The site on this DUF985 domain-containing protein posed a mixed chemical problem. Phenylalanines, leucines and a proline lay among acidic side chains, so a binder had to cover greasy surface while leaving the nearby carboxylates with water or a polar partner.

Target sequence: MNEKNSEYWIKNLGLIPHPEGGYYKSTYDSNSIFSDSDMVDIGKKRKLYTSIYFLLRSEDISHFHRLKSDELWYYHGGSSLTVHVIDERGEYSELKLGLNIEQGEEPQVLVPKNSIFGSSVMEEGTFSLVGCMVSPGFDFEDFELFDQEELLKEYPQHEKIIRKIALQSK

Starting nanobody: QVQLVESGGGLVQAGGSLRLSCAASGSISSIRDIGWYRQAPGKERELVAAIYSLVDFTYYADSVKGRFTISRDNAKNTVYLQMNSLKPEDTAVYYCAARRSLSGEKYWGQGTQVTVSS

Predicted structure:
């Protein structure tokens, strides 16, 4: 693990840029279709799950975005990663994904549906490689990105983290 | 309130091309993505292509990849869908839709009919 850098993983796993920031590749998705509207928007079909590899370098930010499904994050390698969450009630929390259990990291974390969330690598000069699974499965129809100006209007109490993680306003 | 007006639909033979336009007006400063949807008779409405304002990213459904191109003219507040190599299966009413940030409120155009004859 310690000899391989982010460039190695991007190349060898075939990772491509993600619109939220960072790099990803689809890995697995269900052959089964979910159509029960009590968990997602009415009348829409989704795969039961989808999963990706996701890589974030220290200089990358996974910007604040929202999905309509739960997302499980699984640590795979590199430095720990912080998931920044503003929940449906507007409360901020952090989920620390990594192996340093005594420092409050977990190898697996859940981001609940309808959260506004992003992520960053706190250690400089490194990266984090993780797996992400979304259920019901990911579709870009559900994917929402936010900029700083709009988030600051809604959540002025979270200014510091919004300025760090959200896309710059244009 | 946001208004979306589609144009450019019509009848075309298989293999032909059409260009749809979606002109946006009103309170559009907080609109973050604009997408083209289509609905064929007896089928669910599906997202065909989307363009995002905050990042350089476009989405295409697998059924149209390589044949359709979405683009935007920010000066005219207009999003285009260039449809090439049209197939009878592309026959549908095409709608543009825009989504307001944070609220998620969706605005729909009136739709424009595209008919592809074999």
């Amino acid at each position: 693990m310690n000899e391989k850098n982010s460039e190695y993983w991007i190349k060898n796993l075939g990772l491509i840029p993600h619109p939220e920031g960072g790099y990803y590749k689809s890995t697995y998705d269900s052959n089964s279709i979910f159509s029960d509207s009590d968990m997602v928007d009415i009348g829409k079909k989704r795969k039961l799950y989808t999963s990706i590899y996701f890589l974030l370098r220290s200089e990358d930010i996974s910007h604040f975005h929202r999905l309509k499904s739960d997302e499980l994050w699984y640590y795979h390698g590199g430095s720990s990663l912080t998931v920044h969450v503003i929940d449906e009630r507007g409360e901020y929390s952090e989920l620390k994904l990594g192996l340093n259990i005594e420092q409050g990291e977990e190898p697996q974390v859940l981001v609940p549906k309808n959260s506004i969330f992003g992520s960053s690598v706190m250690e400089e000069g490194t990266f984090s490689l993780v797996g992400c699974m979304v259920s019901p499965g990911f579709d870009f129809e559900d994917f929402e990105l936010f900029d700083q100006e709009e988030l600051l209007k809604e959540y002025p109490q979270h200014e510091k983290i919004i300025r760090k993680i959200a896309l710059q306003s244009k | 309130q946001v208004q979306l007006v589609e144009s450019g639909g019509g009848l075309v033979q298989a293999g032909g091309s059409l260009r749809l336009s979606c002109a946006a007006s009103g309170s559009i400063s907080s609109i973050r993505d604009i997408g083209w949807y289509r609905q064929a008779p007896g089928k669910e409405r599906e997202l065909v292509a989307a363009i995002y304002s905050l990042v350089d990213f476009t989405y295409y459904a697998d059924s149209v990849k390589g044949r359709f191109t979405i683009s935007r003219d920010n000066a005219k507040n207009t999003v285009y869908l260039q449809m090439n190599s049209l197939k009878p299966e592309d026959t549908a009413v095409y709608y543009c839709a825009a989504r307001r940030s944070l609220s998620g409120e969706k605005y729909w155009g009136q739709g424009t009919q595209v008919t592809v004859s074999s």

Every structure and outcome here was computed, with binding changes judged from predicted complexes and never measured at the bench. Residues are numbered sequentially along each chain, without an antibody numbering scheme.

In the starting model, the nanobody's second binding loop, CDR2, covered the target's Pro19, Phe140, Leu145 and Leu167. Arg32 in CDR1 formed salt bridges with target Asp147 and Glu150, while Leu102 in CDR3 rested against target Phe146. This design was the first current lead.

## Variant 1: positions 55, 57 and 99

Val55Arg, Phe57Tyr and Arg99Lys were together predicted to be very harmful, and were dropped. The binder's Val55 had sat among target Pro19, Leu145 and Leu167, plausibly a poor home for a long, charged arginine. However, the variant could not be placed reliably on the target, so there were no new contacts to identify the cause.

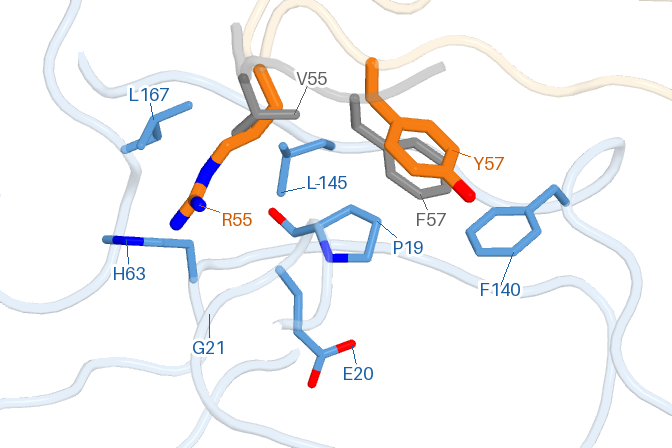
Val55Arg and Phe57Tyr near target Pro19, Phe140, Leu145 and Leu167, with old side chains gray, new ones orange and target residues blue. Dashes in these pictures mark polar contacts in a single prediction; a bond that most other predictions lack is treated as absent in the text.

## Variant 2: positions 52 and 101

The pair Tyr52Leu and Ser101Gly was predicted to be very helpful, and became part of the current lead. The binder's Tyr52 had touched target Phe143 and hydrogen-bonded to the Phe140 backbone, whereas leucine packed against Phe140. Glycine gave up the serine's hydrogen bond to target Glu150. Elsewhere, binder Ala50 reached target Phe140, and binder Arg32 settled against Glu150.

Hydrogen bonds at an interface must repay the cost of shedding water, so these two may have been worth less than the new packing. Neither edit was tested alone.

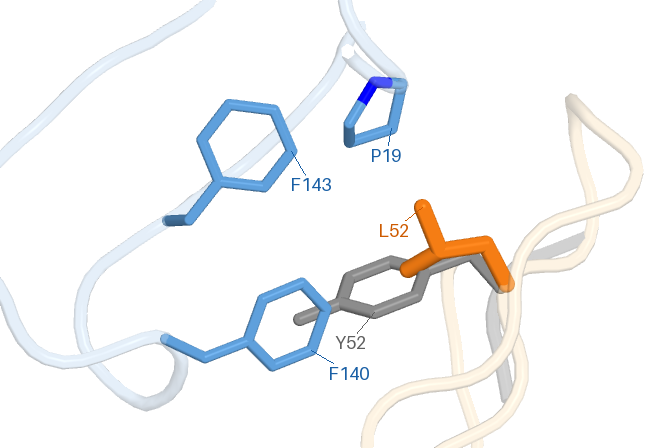
Tyr52Leu beside target Pro19, Phe140 and Phe143.

## Variant 3: positions 57 and 102

Combining Phe57Tyr with Leu102Arg was predicted to be harmful, so the current lead stood. Tyrosine kept the ring's contacts with target Pro19 and Phe140. Arginine preserved packing with target Phe146 and Glu154 and added a salt bridge to Glu154, although binder Arg32 lost its packing against target Glu150. These contacts did not clearly explain the decline; putting a charge beside Phe146 may have cost more than the bridge returned.

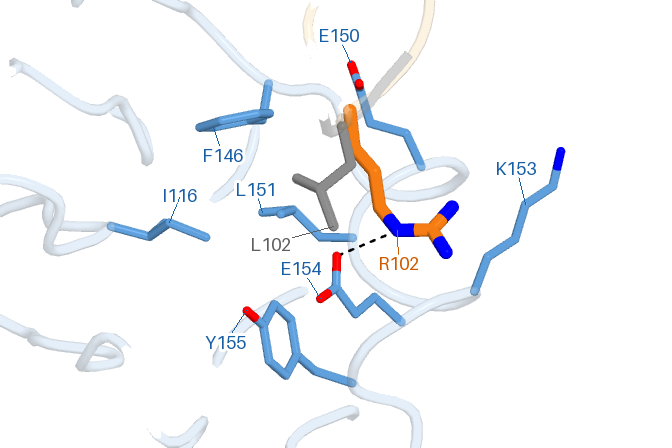
Leu102Arg among target Phe146, Glu150, Leu151 and Glu154.

## Variant 4: positions 32 and 57

Arg32Ile and Phe57Ile came out as very harmful in the prediction, and neither was kept. The binder's Ile32 touched target Glu144 but could not replace the arginine's salt bridge to Glu150. Its Ile57 still reached target Pro19 but no longer Phe140. Losing either the charge pair or the aromatic contact could have accounted for the result.

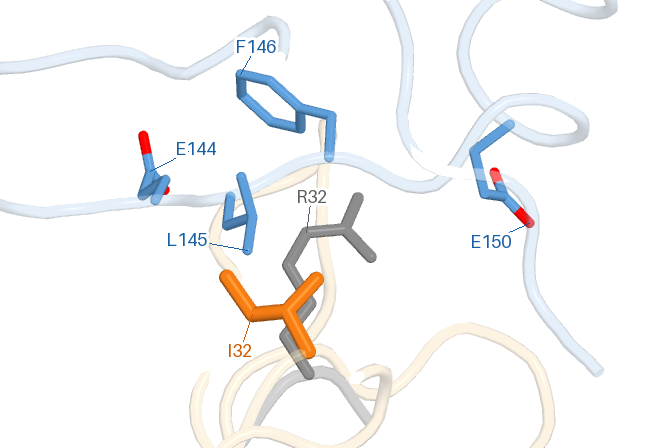
Arg32Ile near target Glu144, Phe146 and Glu150.

## Variant 5: positions 55, 57 and 102

Val55Phe, Phe57Leu and Leu102Val were predicted to be strongly harmful and were discarded. The binder's Phe55 traded target Pro19 for Phe146, while its Leu57 lost target Phe140 and only grazed Pro19. Binder Val102 and Leu54 both lacked the earlier contacts with target Phe146. All three replacements were hydrophobic, which suggested that shape mattered as well as greasiness.

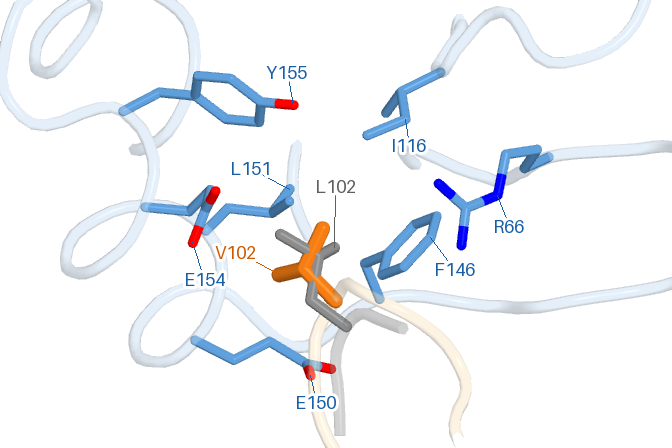
Leu102Val with target Arg66, Phe146, Glu150, Leu151 and Glu154.

## Variant 6: positions 55, 57 and 59

The prediction for Val55Pro, Phe57Tyr and Tyr59Asn was very harmful, leaving the current lead unchanged. Proline retained target Pro19 but let go of Leu145 and Leu167, and the neighboring binder Leu54 lost target Phe146 and Asp147. The new tyrosine and asparagine both still touched target Phe140. Proline's constrained backbone may have reshaped CDR2, though the smaller side chain at 59 could also have contributed.

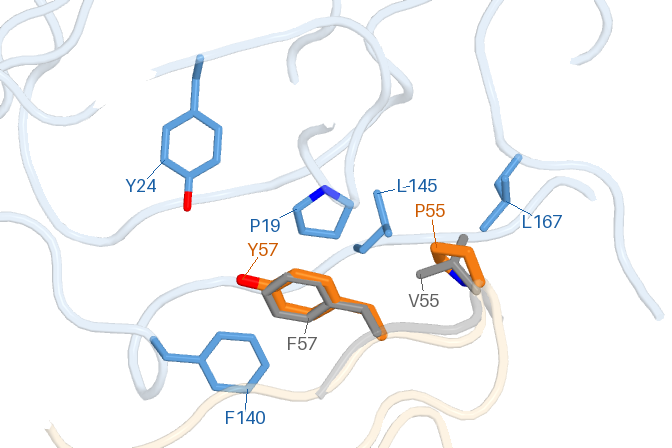
Val55Pro and Phe57Tyr near target Pro19, Phe140, Leu145 and Leu167.

## Variant 7: positions 28, 33 and 99

Ile28Thr, Asp33Thr and Arg99Lys were predicted to be helpful, and all three were carried forward. The binder's Arg99 had hydrogen-bonded to the target backbone at Glu141 and Phe143; lysine instead lay against Glu144 and formed a salt bridge with it. Binder positions 28 and 33 made no lasting target contact before or after. Removing an aspartate near an acidic surface might still have helped, so the credit belonged to the group.

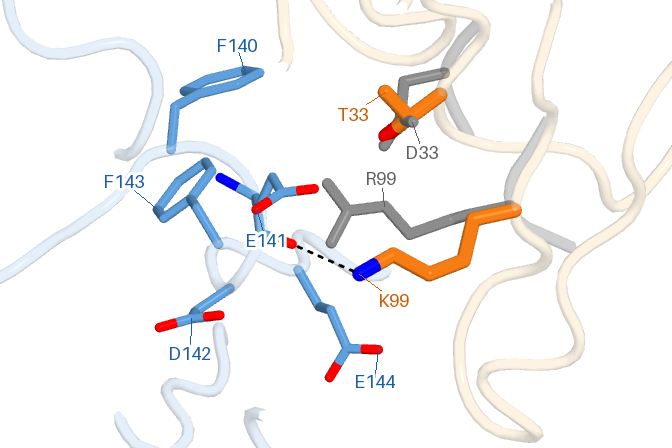
Arg99Lys and Asp33Thr beside the target stretch from Phe140 to Glu144.

## Variant 8: positions 50, 57 and 105

Next came Ala50Gly, Phe57Tyr and Glu105Lys, a set that was predicted to be helpful and joined the current lead. Glycine lost alanine's contact with target Phe140, while tyrosine held both Pro19 and Phe140. Binder Leu52 gained target Pro19 and Phe143, perhaps because the loop had more room.

The binder's Lys105 had no steady partner, though its charge may have suited the acidic site, and its Lys106 lost a salt bridge to target Glu141. Phe57Tyr had already appeared in three rejected variants, a reminder that a group's outcome need not apply to each member.

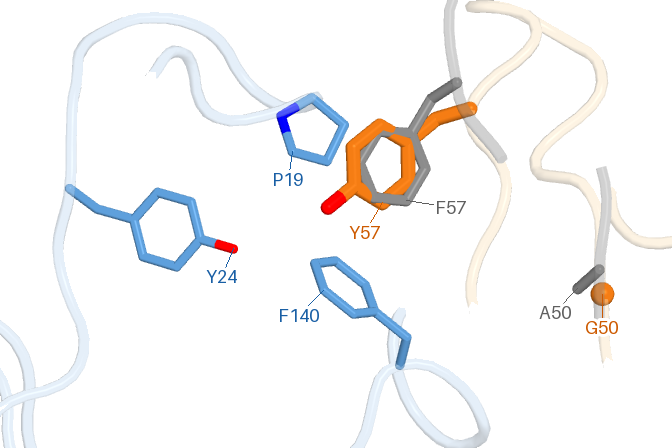
Phe57Tyr and Ala50Gly near target Pro19, Tyr24 and Phe140.

## Variant 9: positions 32, 52 and 54

Arg32His, Leu52Met and Leu54Tyr were computed to be harmful and were set aside. Histidine, usually neutral, touched target Glu144 and Phe146 but lost the salt bridges to Asp147 and Glu150. Methionine added contact with target Phe140, and tyrosine exchanged packing against target Leu167 for a hydrogen bond to Glu150. The additions apparently fell short of replacing what was lost.

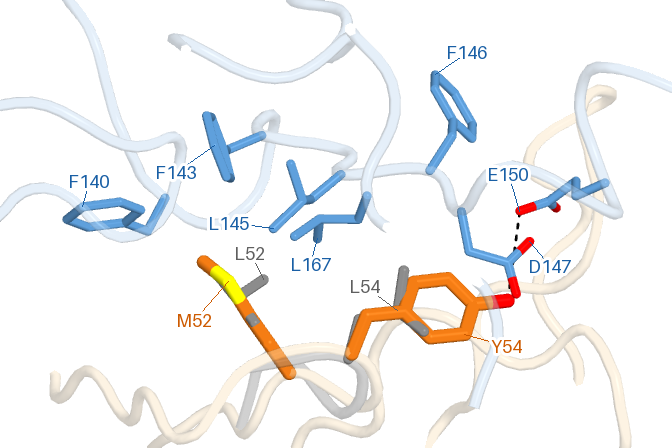
Leu54Tyr and Leu52Met with target Phe140, Phe143, Leu145, Glu150 and Leu167.

## Variant 10: positions 54, 57 and 59

With Leu54Asn, Tyr57Phe and Tyr59His, the predicted effect was harmful, and the current lead stayed. The binder's Leu54 had packed along target Leu145, Phe146, Asp147 and Leu167. Asparagine kept only the Leu167 packing, hydrogen-bonding instead to Asp147 and the Leu145 backbone. The other two edits preserved their contacts, so one possible reading was that polar bonds substituted poorly for leucine's nonpolar coverage.

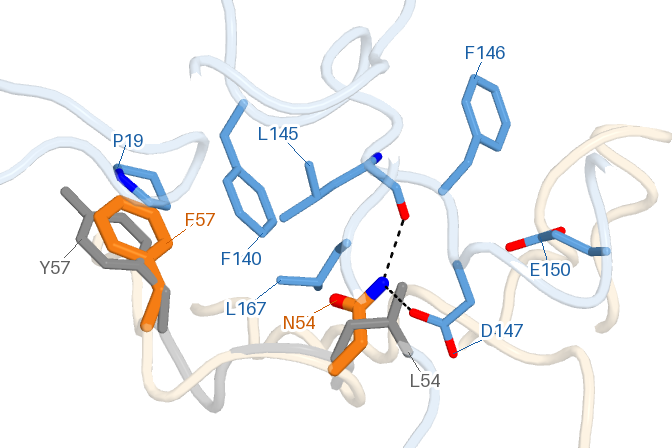
Leu54Asn and Tyr57Phe near target Pro19, Phe140, Leu145, Asp147 and Leu167.

## Variant 11: positions 54, 57 and 102

Leu54Tyr, Tyr57Phe and Leu102Gln were predicted to be very harmful and went no further. The binder's Tyr54 hydrogen-bonded to the backbone of target Leu145 but lost Phe146 and Asp147. Glutamine kept target Phe146 while giving up packing with Glu150, Leu151 and Glu154, along with a backbone hydrogen bond to Arg66. Contacts at binder position 57 were unchanged, making the two lost leucines the likelier cause.

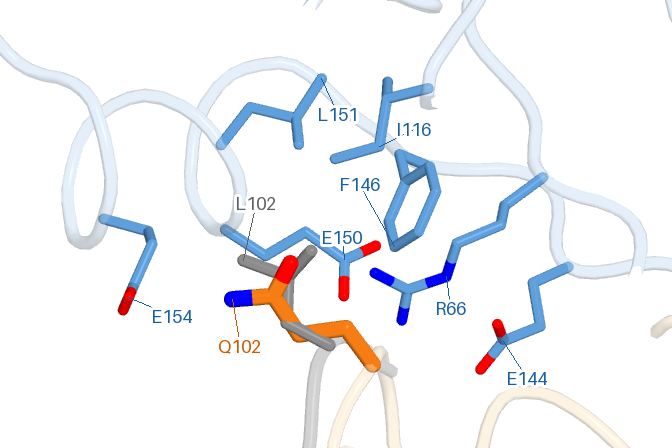
Leu102Gln among target Arg66, Phe146, Glu150, Leu151 and Glu154.

## Variant 12: positions 57, 59 and 102

The trio Tyr57Val, Tyr59Ala and Leu102Lys was rejected as very harmful in the prediction. It removed two binder rings from target Phe140 and put a charge where leucine had met target Phe146 and Leu151. Lost hydrophobic coverage was a reasonable guess, but no trustworthy arrangement of the complex emerged to check it against.

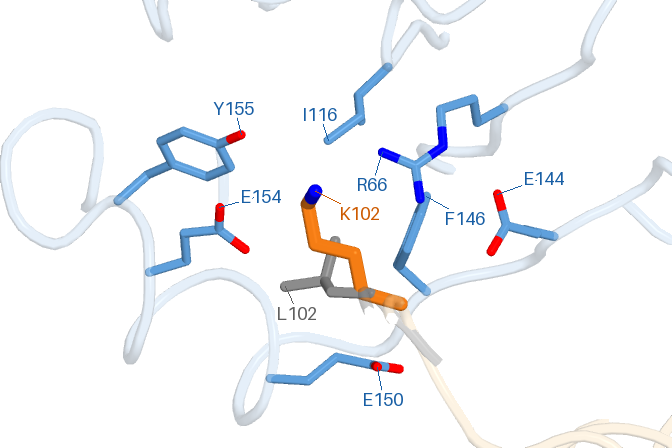
Leu102Lys near target Arg66, Phe146, Glu150 and Glu154.

## Variant 13: positions 55, 59 and 101

Val55Leu, Tyr59Val and Gly101Arg were predicted to be severely harmful, so none was retained. The binder's Gly101 had only brushed target Arg66, Glu144, Phe146 and Glu150. Arginine may have been too bulky there despite the nearby acids, and Tyr59Val also took a ring away from target Phe140. The nanobody's placement was too uncertain to support either idea.

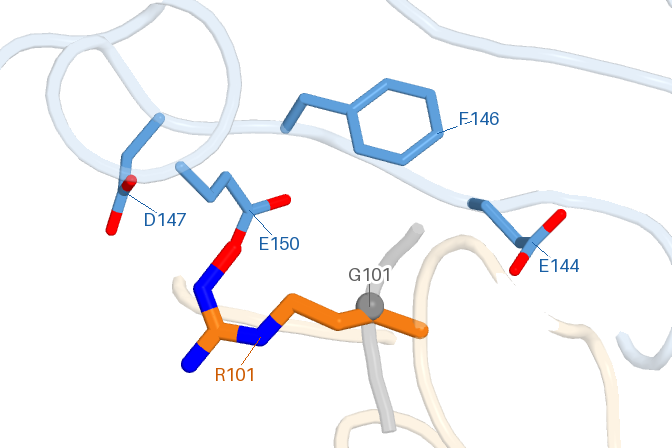
Gly101Arg beside target Glu144, Phe146, Asp147 and Glu150.

## Variant 14: positions 54, 55 and 57

Three CDR2 edits, Leu54Phe, Val55His and Tyr57Arg, were predicted to be very harmful and were not adopted. The nanobody moved on the target, with its residues 54 and 55 leaving target Leu145 and reaching Lys170 at the chain's end. Arginine hydrogen-bonded to the backbone of target Pro19 but abandoned Phe140, and binder Leu52 lost target Pro19 and Phe143. The loop seemed to have lost its fit to the hydrophobic patch.

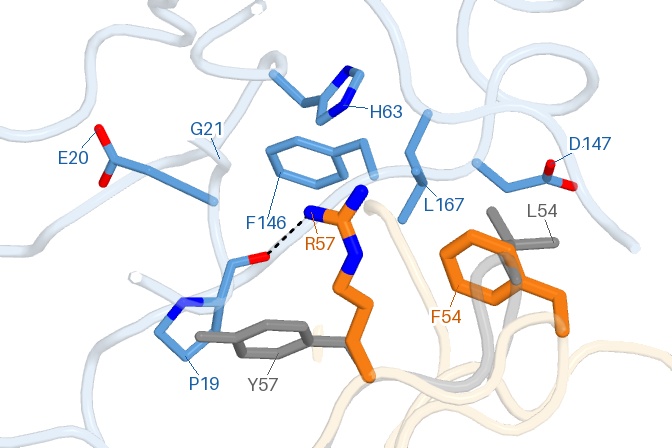
Leu54Phe and Tyr57Arg near target Pro19, Phe146, Asp147 and Leu167, with the old binder superimposed on the new pose.

## Variant 15: positions 59 and 104

Tyr59Ile plus Gly104Ile was predicted to be very harmful, and the current lead remained. The binder's Ile59 still packed against target Phe140, and its Ile104 merely skimmed target Arg66. Binder Leu102 lost a backbone hydrogen bond to target Glu150, while binder Lys106 regained its bridge to target Glu141. These modest changes did not explain so large a drop, though the missing ring or the loss of glycine's flexibility could have mattered.

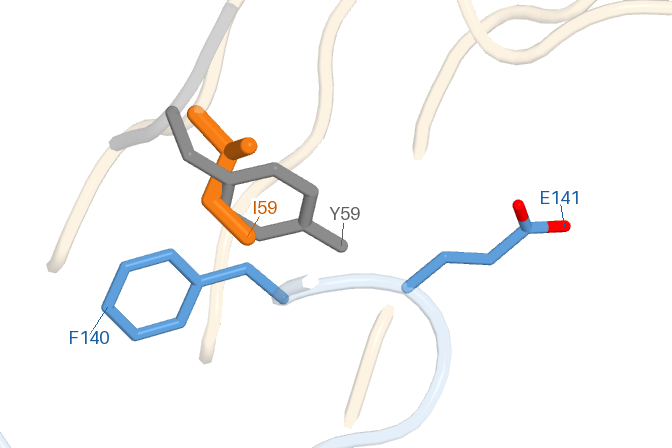
Tyr59Ile beside target Phe140 and Glu141.

## What this target wants from a binder

The best design was variant 8, predicted to be far better than the start. It carried Ile28Thr, Asp33Thr, Ala50Gly, Tyr52Leu, Phe57Tyr, Arg99Lys, Ser101Gly and Glu105Lys.

Final sequence: QVQLVESGGGLVQAGGSLRLSCAASGSTSSIRTIGWYRQAPGKERELVAGILSLVDYTYYADSVKGRFTISRDNAKNTVYLQMNSLKPEDTAVYYCAAKRGLSGKKYWGQGTQVTVSS

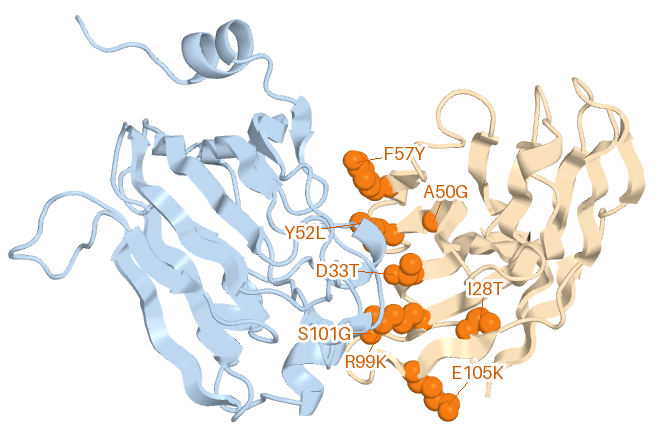
The final complex, with the target pale blue, the binder pale orange and side chains that differ from the start as orange spheres.

Because edits always came in groups, the preferences at single positions are inferences. The predictions favored a closely fitted hydrophobic CDR2: leucine at 52 against target Pro19 and Phe143, leucine at 54 and valine at 55 over target Leu145, and tyrosines at 57 and 59 on target Phe140. In CDR3 they favored glycine at 101 and leucine at 102, the latter against target Phe146 and Leu151. Positive charges complemented this packing, with binder Arg32 meeting target Asp147 and Glu150, and binder Lys99 meeting target Glu144.

The predictions disfavored designs that replaced the binder's Arg32 or Val55, removed the rings at 57 or 59, or put bulk at 101 or 104. They also went against trading the leucines at 54 and 102 for polar or differently shaped side chains, even when the trade brought a new hydrogen bond or salt bridge.